# Tuning a minibinder against a CENP-V/GFA domain protein

The target was a CENP-V/GFA domain-containing protein from the fungal group leotiomyceta, possibly a single domain of it. The binder was a helical miniprotein of 70 residues.

Target sequence: MTTGGCLCGNLKYSFDGEPVGVATCHCIPCRRTSNSTHSHNLLVPAPAFKSLGGTPKSWSRAGDSGKPVTSNFCPECGVLCWVTGEAMPGVLIVKAGTLDDLSLVETKYKPKVEIYCRNKFSWLPDVEGAHKFEGSMSG

Starting binder sequence: GSLENLEYMMEFFEKMFEQYPEYYSVEKLLDDLAEMFRDLLRESPEARRRYEEFKEMMRRKNEEYERRKQ

Predicted complex (target, then binder):
Amino acid sequence: MTTGGCLCGNLKYSFDGEPVGVATCHCIPCRRTSNSTHSHNLLVPAPAFKSLGGTPKSWSRAGDSGKPVTSNFCPECGVLCWVTGEAMPGVLIVKAGTLDDLSLVETKYKPKVEIYCRNKFSWLPDVEGAHKFEGSMSG
Amino acid sequence: GSLENLEYMMEFFEKMFEQYPEYYSVEKLLDDLAEMFRDLLRESPEARRRYEEFKEMMRRKNEEYERRKQ
């Protein structure tokens, strides 16, 4: 069981087992919602995920497919903890920077995939060994 | 999409079903995959063949799962 949460401790979550994927995303929405040059995402099967405490502030937009993508933030400190919806059916996107044990991010949750690389800033190094997609995993 | 992208997504969907077969429907996963790669599957006989092979494999896994539950 892996746990995480926001900065102030209001939002808490856990997930069982392992993510089915670990990716960076360089799409424009991820830059804005993560306030960064990209996001570091753990693709967690929906049944593995549990919200353990707090109520997120949720905000939805239409994704590339037209279906909703929902960002779940701590209403107190503003940290984005997980995303639901279109990204992959039946999967939640956990933001790796919110894990309680960041040694996992250094080790087994190193990205295996980089997506939307057509937007990747040229001065960002490639993640060694990661497979790169110009757009989403579907193209 | 590309054949390489298709194969990556097939691996992800296989893992999802294997970890949580009581939650994920093989038929829905197959439909979602086909929609995600609609153009590739229409335009590439090789991609279509790989998808059909994956479909048969996943249906066999689902049949095995259902038998084990009984």

The site on the target combined nonpolar side chains with exposed backbone. The binder's first helix lay across target Val20, Met88, Val91, His131, Phe133 and Met137. The loop after that helix met the target's Pro45 to Ala48 stretch and Gly90, while the second helix reached target Pro89 and Ser138.

All structures and binding outcomes here were computed, and none was measured. Each design added one mutation to the baseline, meaning the best design up to that point.

## 1. Tyr24 to tryptophan

With tryptophan in place of Tyr24, the binder fell far short of the starting design in predicted binding. From the binder's loop, the tyrosine had rested against target Pro45, Pro47 and Gly90 and hydrogen-bonded to the backbone of Ala46 and Gly90. The mutant could not be placed reliably on the target. Tryptophan is bulkier and lacks the hydroxyl, so it probably could not reproduce that fit.

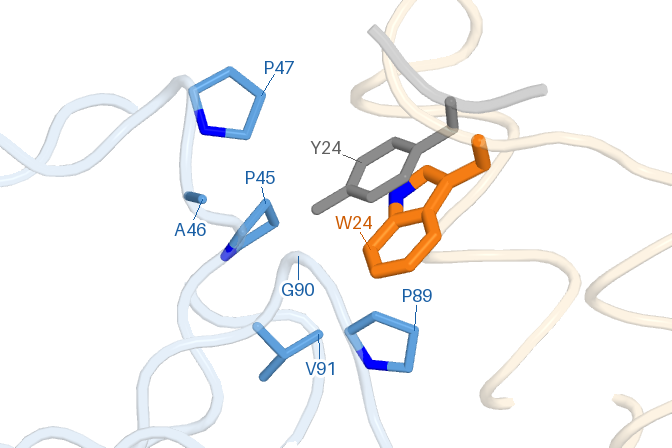
Tryptophan in place of Tyr24 near target Pro45, Ala46, Pro47 and Gly90, with the old side chain gray, the new one orange and target residues blue. In every panel, a dashed line is a polar contact in that particular model; the discussion ignores those that don't recur across predictions.

## 2. Asn5 to glutamine

The computed effect of glutamine in place of Asn5 was an increase in binding. In the first helix, asparagine had touched only target Phe133. Glutamine kept that contact, added Met137 and Ser138, and hydrogen-bonded to the backbone of Ser136 and Met137. Its extra methylene likely brought the amide within reach of this target loop. The Gln5 design became the baseline.

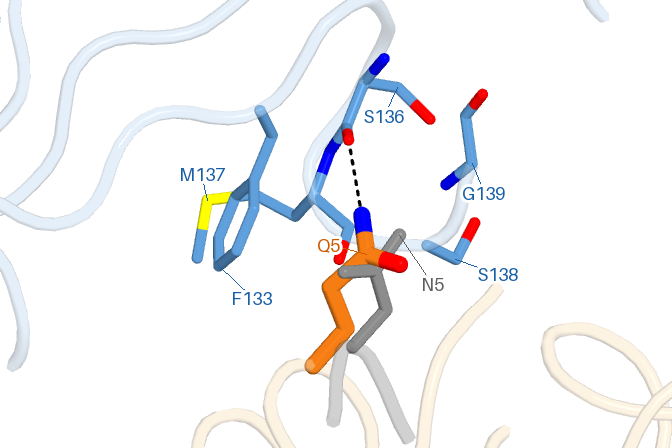
Glutamine in place of Asn5, beside target Phe133, Ser136, Met137 and Ser138.

## 3. Tyr8 to phenylalanine

The modelled interaction suffered with phenylalanine in place of Tyr8. This first-helix tyrosine had lain against target Val113, His131 and Met137. Phenylalanine stayed on Val113 and His131 but traded Met137 for Phe133. The hydroxyl may have helped position the ring, although it had shown no hydrogen bond to the target. Tyr8 stayed.

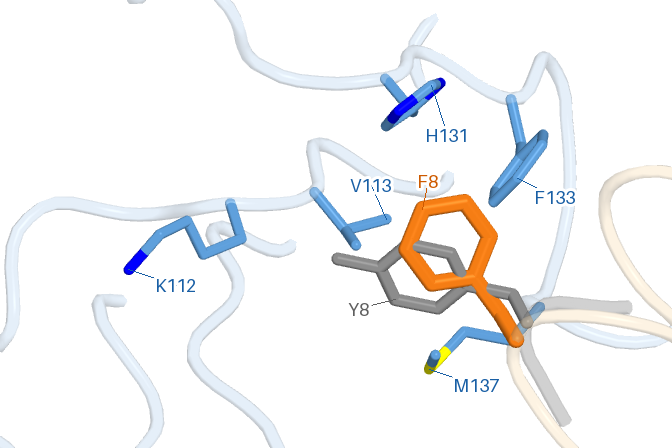
Phenylalanine in place of Tyr8, with target Val113, His131, Phe133 and Met137.

## 4. Tyr23 to arginine

With arginine in place of Tyr23, the predicted association deteriorated sharply. This loop tyrosine had covered target Ala46 and Pro47, and without it no dependable bound arrangement emerged. Aromatic rings stack well on proline, and a flexible, charged side chain was probably a poor substitute on that small nonpolar patch.

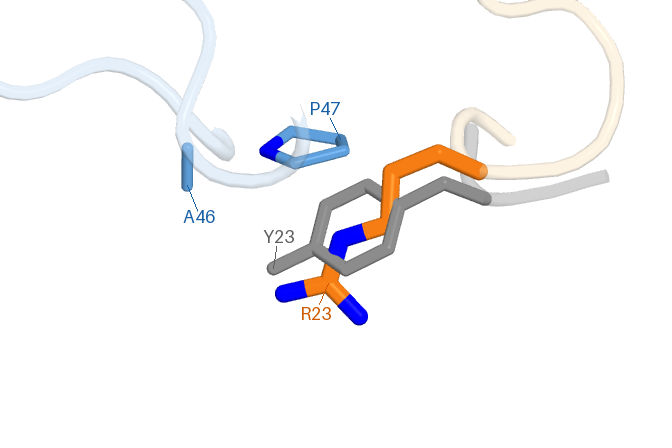
Arginine in place of Tyr23, next to target Ala46 and Pro47.

## 5. Glu4 to threonine

Threonine in place of Glu4 left the expected affinity about level with the baseline. Near the start of the first helix, glutamate had touched target His131 and Phe133 and hydrogen-bonded to the histidine. Threonine retained only the Phe133 contact, suggesting that the hydrogen bond contributed little. With nothing gained, Glu4 was kept.

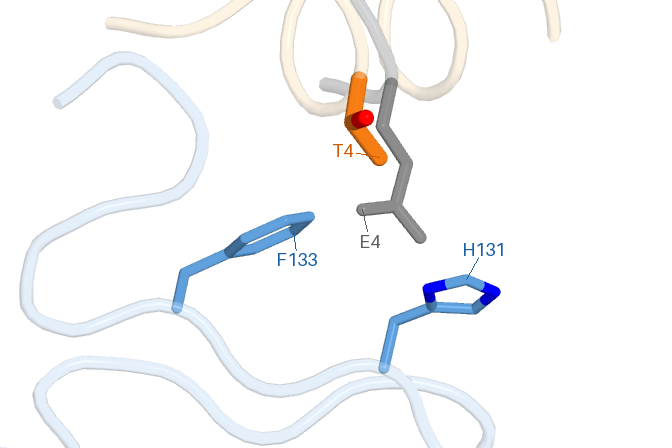
Threonine in place of Glu4, near target His131 and Phe133.

## 6. Met36 to asparagine

The design with asparagine in place of Met36 underperformed the baseline in predicted binding. Both side chains met target Ser138 from the second helix, so the contacts did not explain the drop. Asparagine is less favorable in helices than methionine and may have unsettled the binder itself.

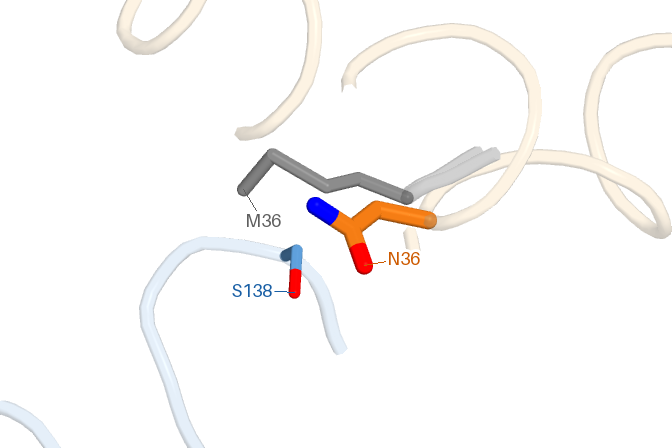
Asparagine in place of Met36, beside target Ser138.

## 7. Gln5 to glutamate

For glutamate in place of Gln5, the computed change in binding was a decrease. Glutamate still touched target Phe133 and Met137, but lost Ser138 and the hydrogen bonds to the Ser136 and Met137 backbone. Although similar in length to glutamine, it has no amide hydrogens to offer backbone carbonyls. Together with the shorter asparagine, this suggested that the position needed both reach and a donor.

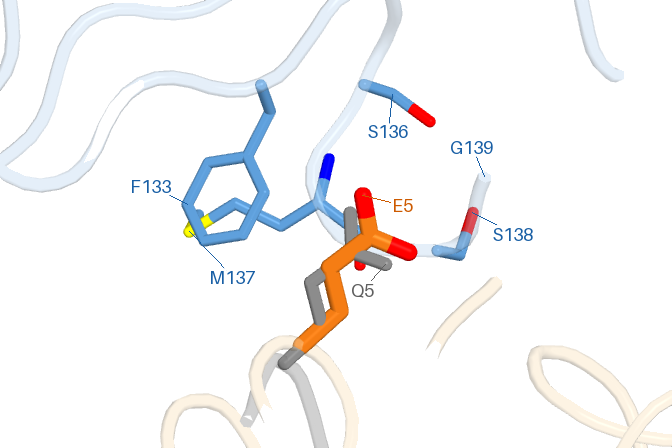
Glutamate in place of Gln5, with target Phe133, Ser136, Met137 and Ser138.

## 8. Glu66 to leucine

The modelled interaction was essentially unaffected by leucine in place of Glu66. Neither residue made a lasting contact with the target from this spot in the third helix, which was probably why exchanging a charge for a hydrocarbon mattered so little. The mutation was not kept.

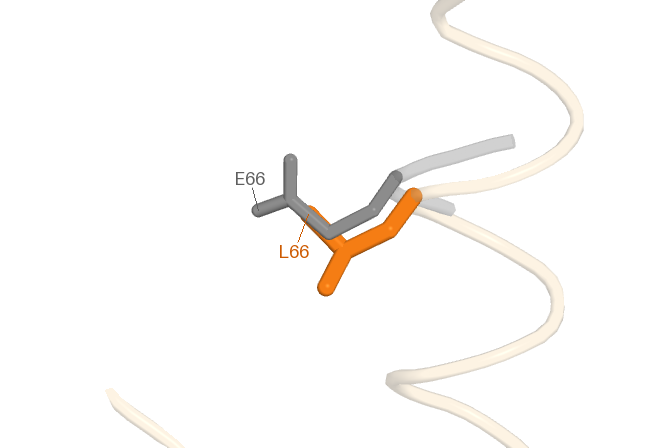
Leucine in place of Glu66, with no target residue near enough to show.

## 9. Tyr23 to leucine

With leucine in place of Tyr23, the predicted association weakened greatly. The baseline's ring had sat on target Ala46 and Pro47, whereas the mutant had no trustworthy position on the target. Since both nonpolar leucine and charged arginine fared badly, the patch seemed to favor tyrosine's broad, flat ring over hydrophobicity alone.

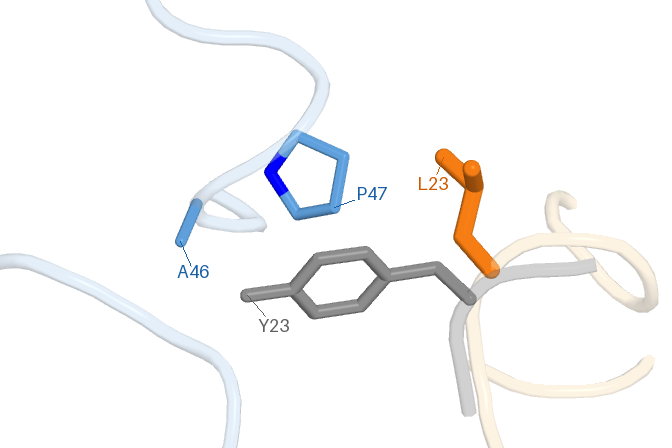
Leucine in place of Tyr23, next to target Ala46 and Pro47.

## 10. Asp32 to leucine

Leucine in place of Asp32 brought a gain in expected affinity. From the second helix, aspartate had pressed against target Pro89, while leucine only grazed Ala87 and Pro89. Such light contact did not account for the gain. Removing a charge beside a nonpolar loop may have helped, as may leucine's stronger preference for helices. Leu32 joined Gln5 in the baseline.

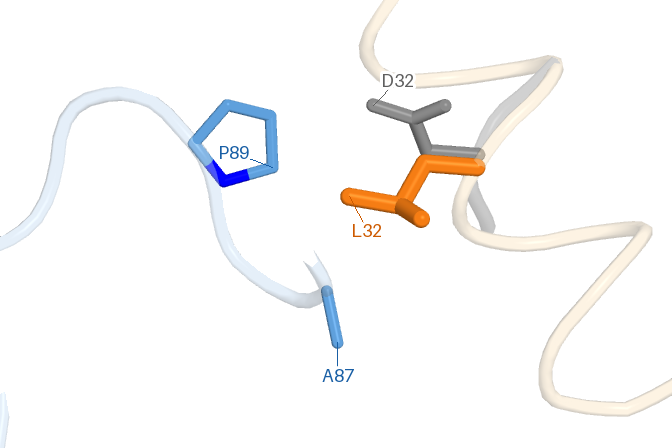
Leucine in place of Asp32, near target Ala87 and Pro89.

## 11. Phe12 to valine

The design with valine in place of Phe12 far outperformed the baseline in predicted binding. In the middle of the first helix, phenylalanine had contacted target Val20 and Leu43, and valine kept only Val20. The contacts alone did not explain so large a gain. One possibility is that the ring had crowded the interface, and a smaller side chain let the helix settle more comfortably. Val12 was carried forward with Gln5 and Leu32.

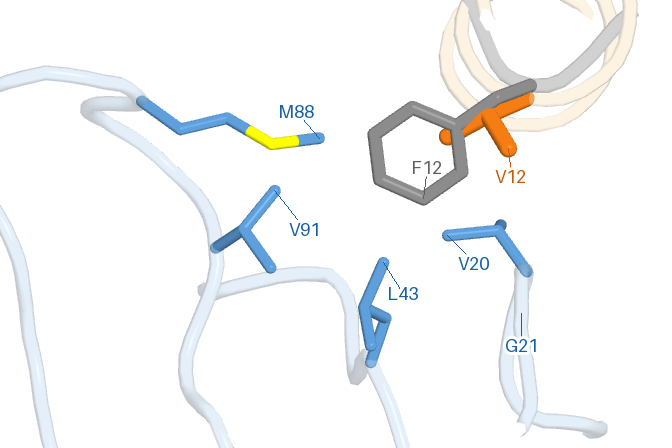
Valine in place of Phe12, among target Val20, Gly21, Leu43, Met88 and Val91.

## 12. Glu4 to aspartate

Computed binding showed no real change for aspartate in place of Glu4. The shorter acid lost the hydrogen bond and packing with target His131 and only brushed Phe133. As with threonine, this suggested that the link to the histidine was dispensable, perhaps because water could satisfy the same groups. Glu4 again stayed.

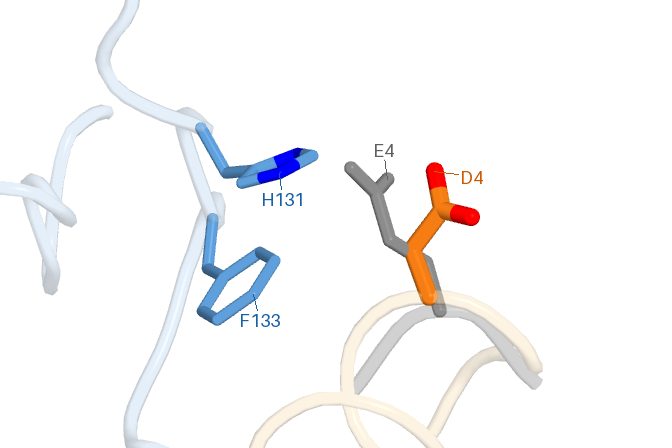
Aspartate in place of Glu4, near target His131 and Phe133.

## 13. Gln19 to arginine

The modelled interaction was much the same with arginine in place of Gln19. At the end of the first helix, glutamine had skimmed target Glu18, Val20 and Pro45. Arginine instead hydrogen-bonded to the Glu18 backbone. The cost of pinning down a long, flexible side chain may have offset that bond, and the mutation was not adopted.

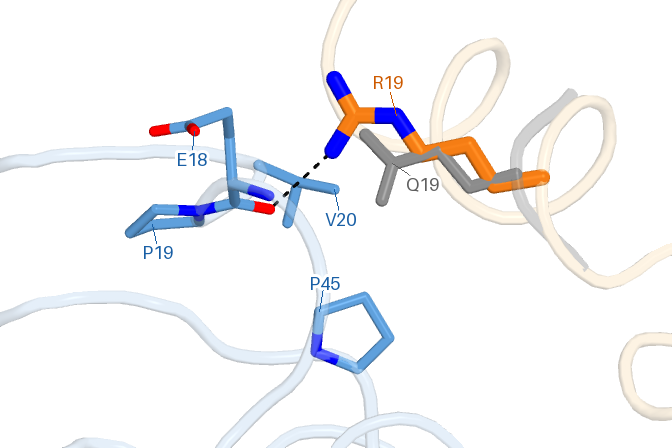
Arginine in place of Gln19, with target Glu18, Pro19, Val20 and Pro45.

## 14. Tyr24 to glutamine

With glutamine in place of Tyr24, the predicted association deteriorated. Tyrosine's packing against target Pro45, Pro47 and Gly90 disappeared, along with its backbone hydrogen bonds. Glutamine bonded to the backbone of target Pro89 instead, and the binder's Tyr23 picked up target Gly90. These new contacts seemed to compensate only in part.

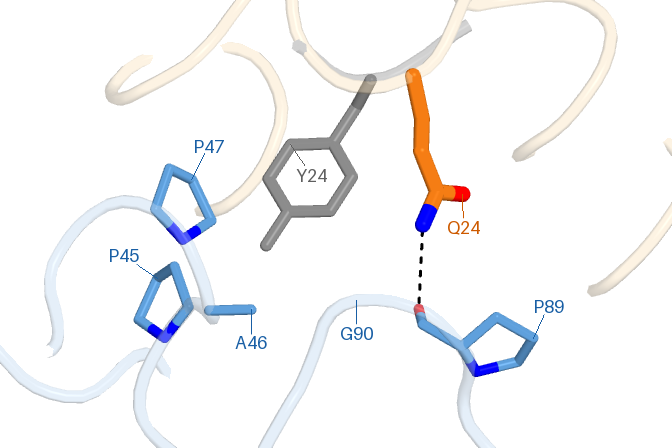
Glutamine in place of Tyr24, near target Pro45, Pro47, Pro89 and Gly90.

## 15. Lys15 to phenylalanine

Phenylalanine in place of Lys15 led to a loss in expected affinity. Either residue leaned on target Val20 from the first helix, leaving no clear explanation in the contacts. Lysine may have suited the spot because it can lay its carbon chain on a valine while its charged tip stays in water.

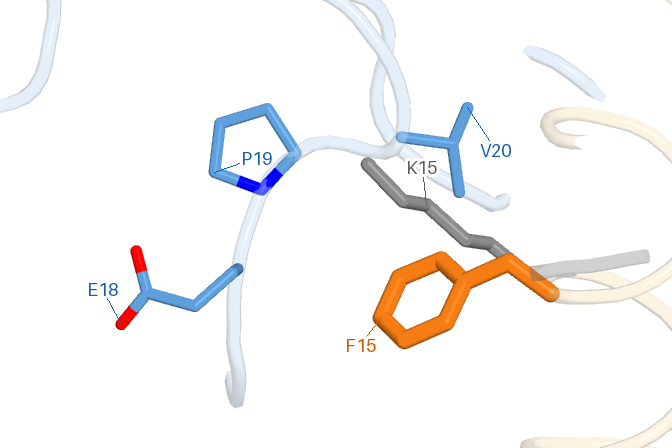
Phenylalanine in place of Lys15, beside target Glu18, Pro19 and Val20.

## 16. Tyr24 to lysine

The design with lysine in place of Tyr24 trailed far behind the baseline in predicted binding. Lysine made only glancing contact with target Pro89 and Gly90 and replaced none of tyrosine's hydrogen bonds. Elsewhere, binder Gln19 bonded to the target's Glu18 backbone, while binder Tyr23 and Leu32 settled against target Gly90 and Pro89, respectively. Those additions apparently could not make up for the missing ring and hydroxyl.

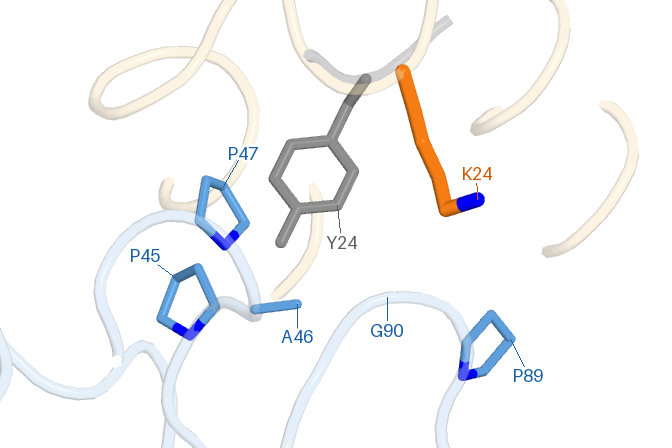
Lysine in place of Tyr24, near target Pro45, Pro47, Pro89 and Gly90.

## 17. Tyr24 to alanine

The computed result of alanine in place of Tyr24 was a large decrease in binding. Alanine made no persistent contact with the target, although binder Met16 now reached target Pro45. Cutting the side chain back to a methyl group introduced neither bulk nor charge, so the loss pointed to the value of tyrosine's own packing and hydrogen bonds.

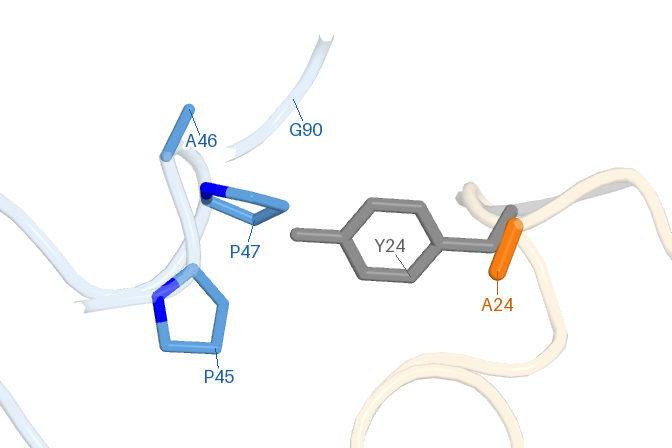
Alanine in place of Tyr24, with target Pro45, Ala46, Pro47 and Gly90.

## 18. Tyr23 to leucine, revisited

The modelled interaction suffered heavily with leucine in place of Tyr23, this time on the baseline carrying Val12 and Leu32. Tyrosine had still rested on target Ala46 and Pro47, and the mutant's placement was again uncertain. Gains elsewhere had evidently not relieved the dependence on this ring.

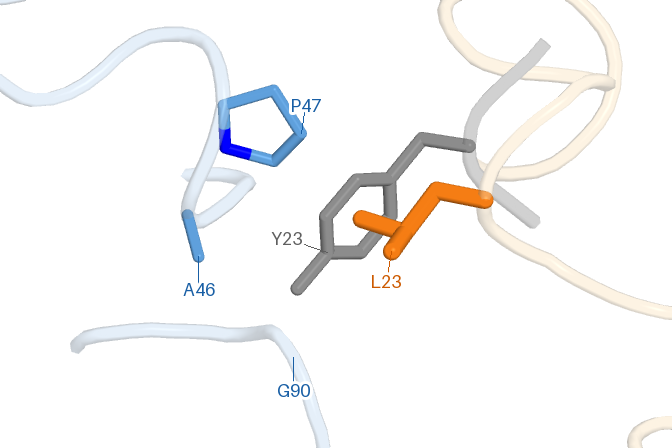
Leucine in place of Tyr23, near target Ala46, Pro47 and Gly90.

## 19. Met16 to arginine

With arginine in place of Met16, the predicted association fell off steeply. Methionine had nestled against target Val20 and Val91 from the first helix, and the mutant yielded no convincing complex. Arginine would probably have had to bury its charge against valines that offered nothing to balance it.

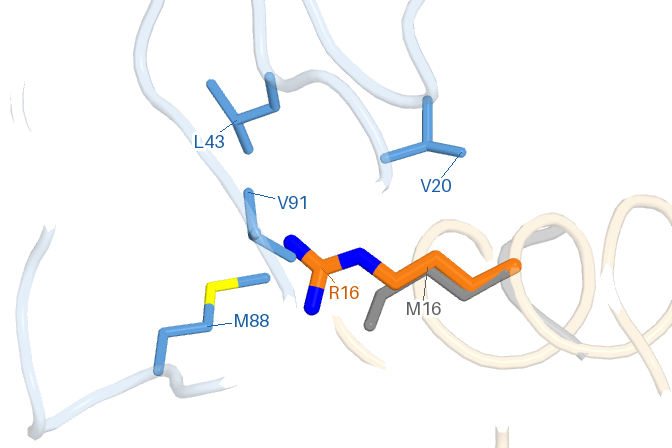
Arginine in place of Met16, overlaid on the baseline's pose, with target Val20, Leu43, Met88 and Val91.

## The final design

The best binder was design 11, with glutamine in place of Asn5, valine in place of Phe12 and leucine in place of Asp32.

Final binder sequence: GSLEQLEYMMEVFEKMFEQYPEYYSVEKLLDLLAEMFRDLLRESPEARRRYEEFKEMMRRKNEEYERRKQ

Its predicted binding was far better than that of the starting design, and its interface was modelled with confidence. Binder Phe13 now lay against target Met88, and binder Glu35 formed a salt bridge with target Lys67, though neither contact could be credited to a particular mutation.

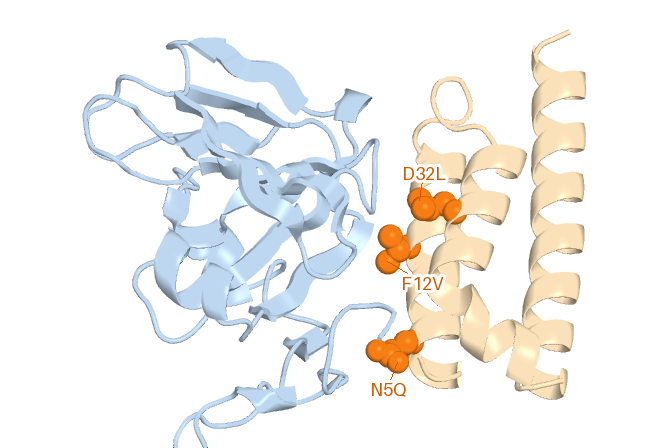
The final complex, with the target pale blue, the binder pale orange and the side chains changed from the start as orange spheres.

## What this target wants from a binder

The predictions favored keeping the tyrosines in the binder's loop. Tyr23 covered target Ala46 and Pro47, while Tyr24 combined packing against prolines with hydrogen bonds to the target backbone. Every replacement tried at either position lowered predicted binding, usually by a lot.

Along the binder's first helix, the predictions favored nonpolar Met16 against target Val20 and Val91, a compact valine over phenylalanine at position 12, and an amide at position 5 long enough to reach the backbone around target Ser136. They also preferred Tyr8 and Lys15 to phenylalanine. In the second helix, they favored leucine at 32 and methionine at 36 over short polar residues, for reasons the contacts left open.

Binder positions 4, 19 and 66 tolerated the mutations tried without benefiting. The changes to avoid, according to the predictions, were giving up either loop tyrosine, putting a charge at position 16, losing the donor at position 5 and restoring the bulky ring at position 12.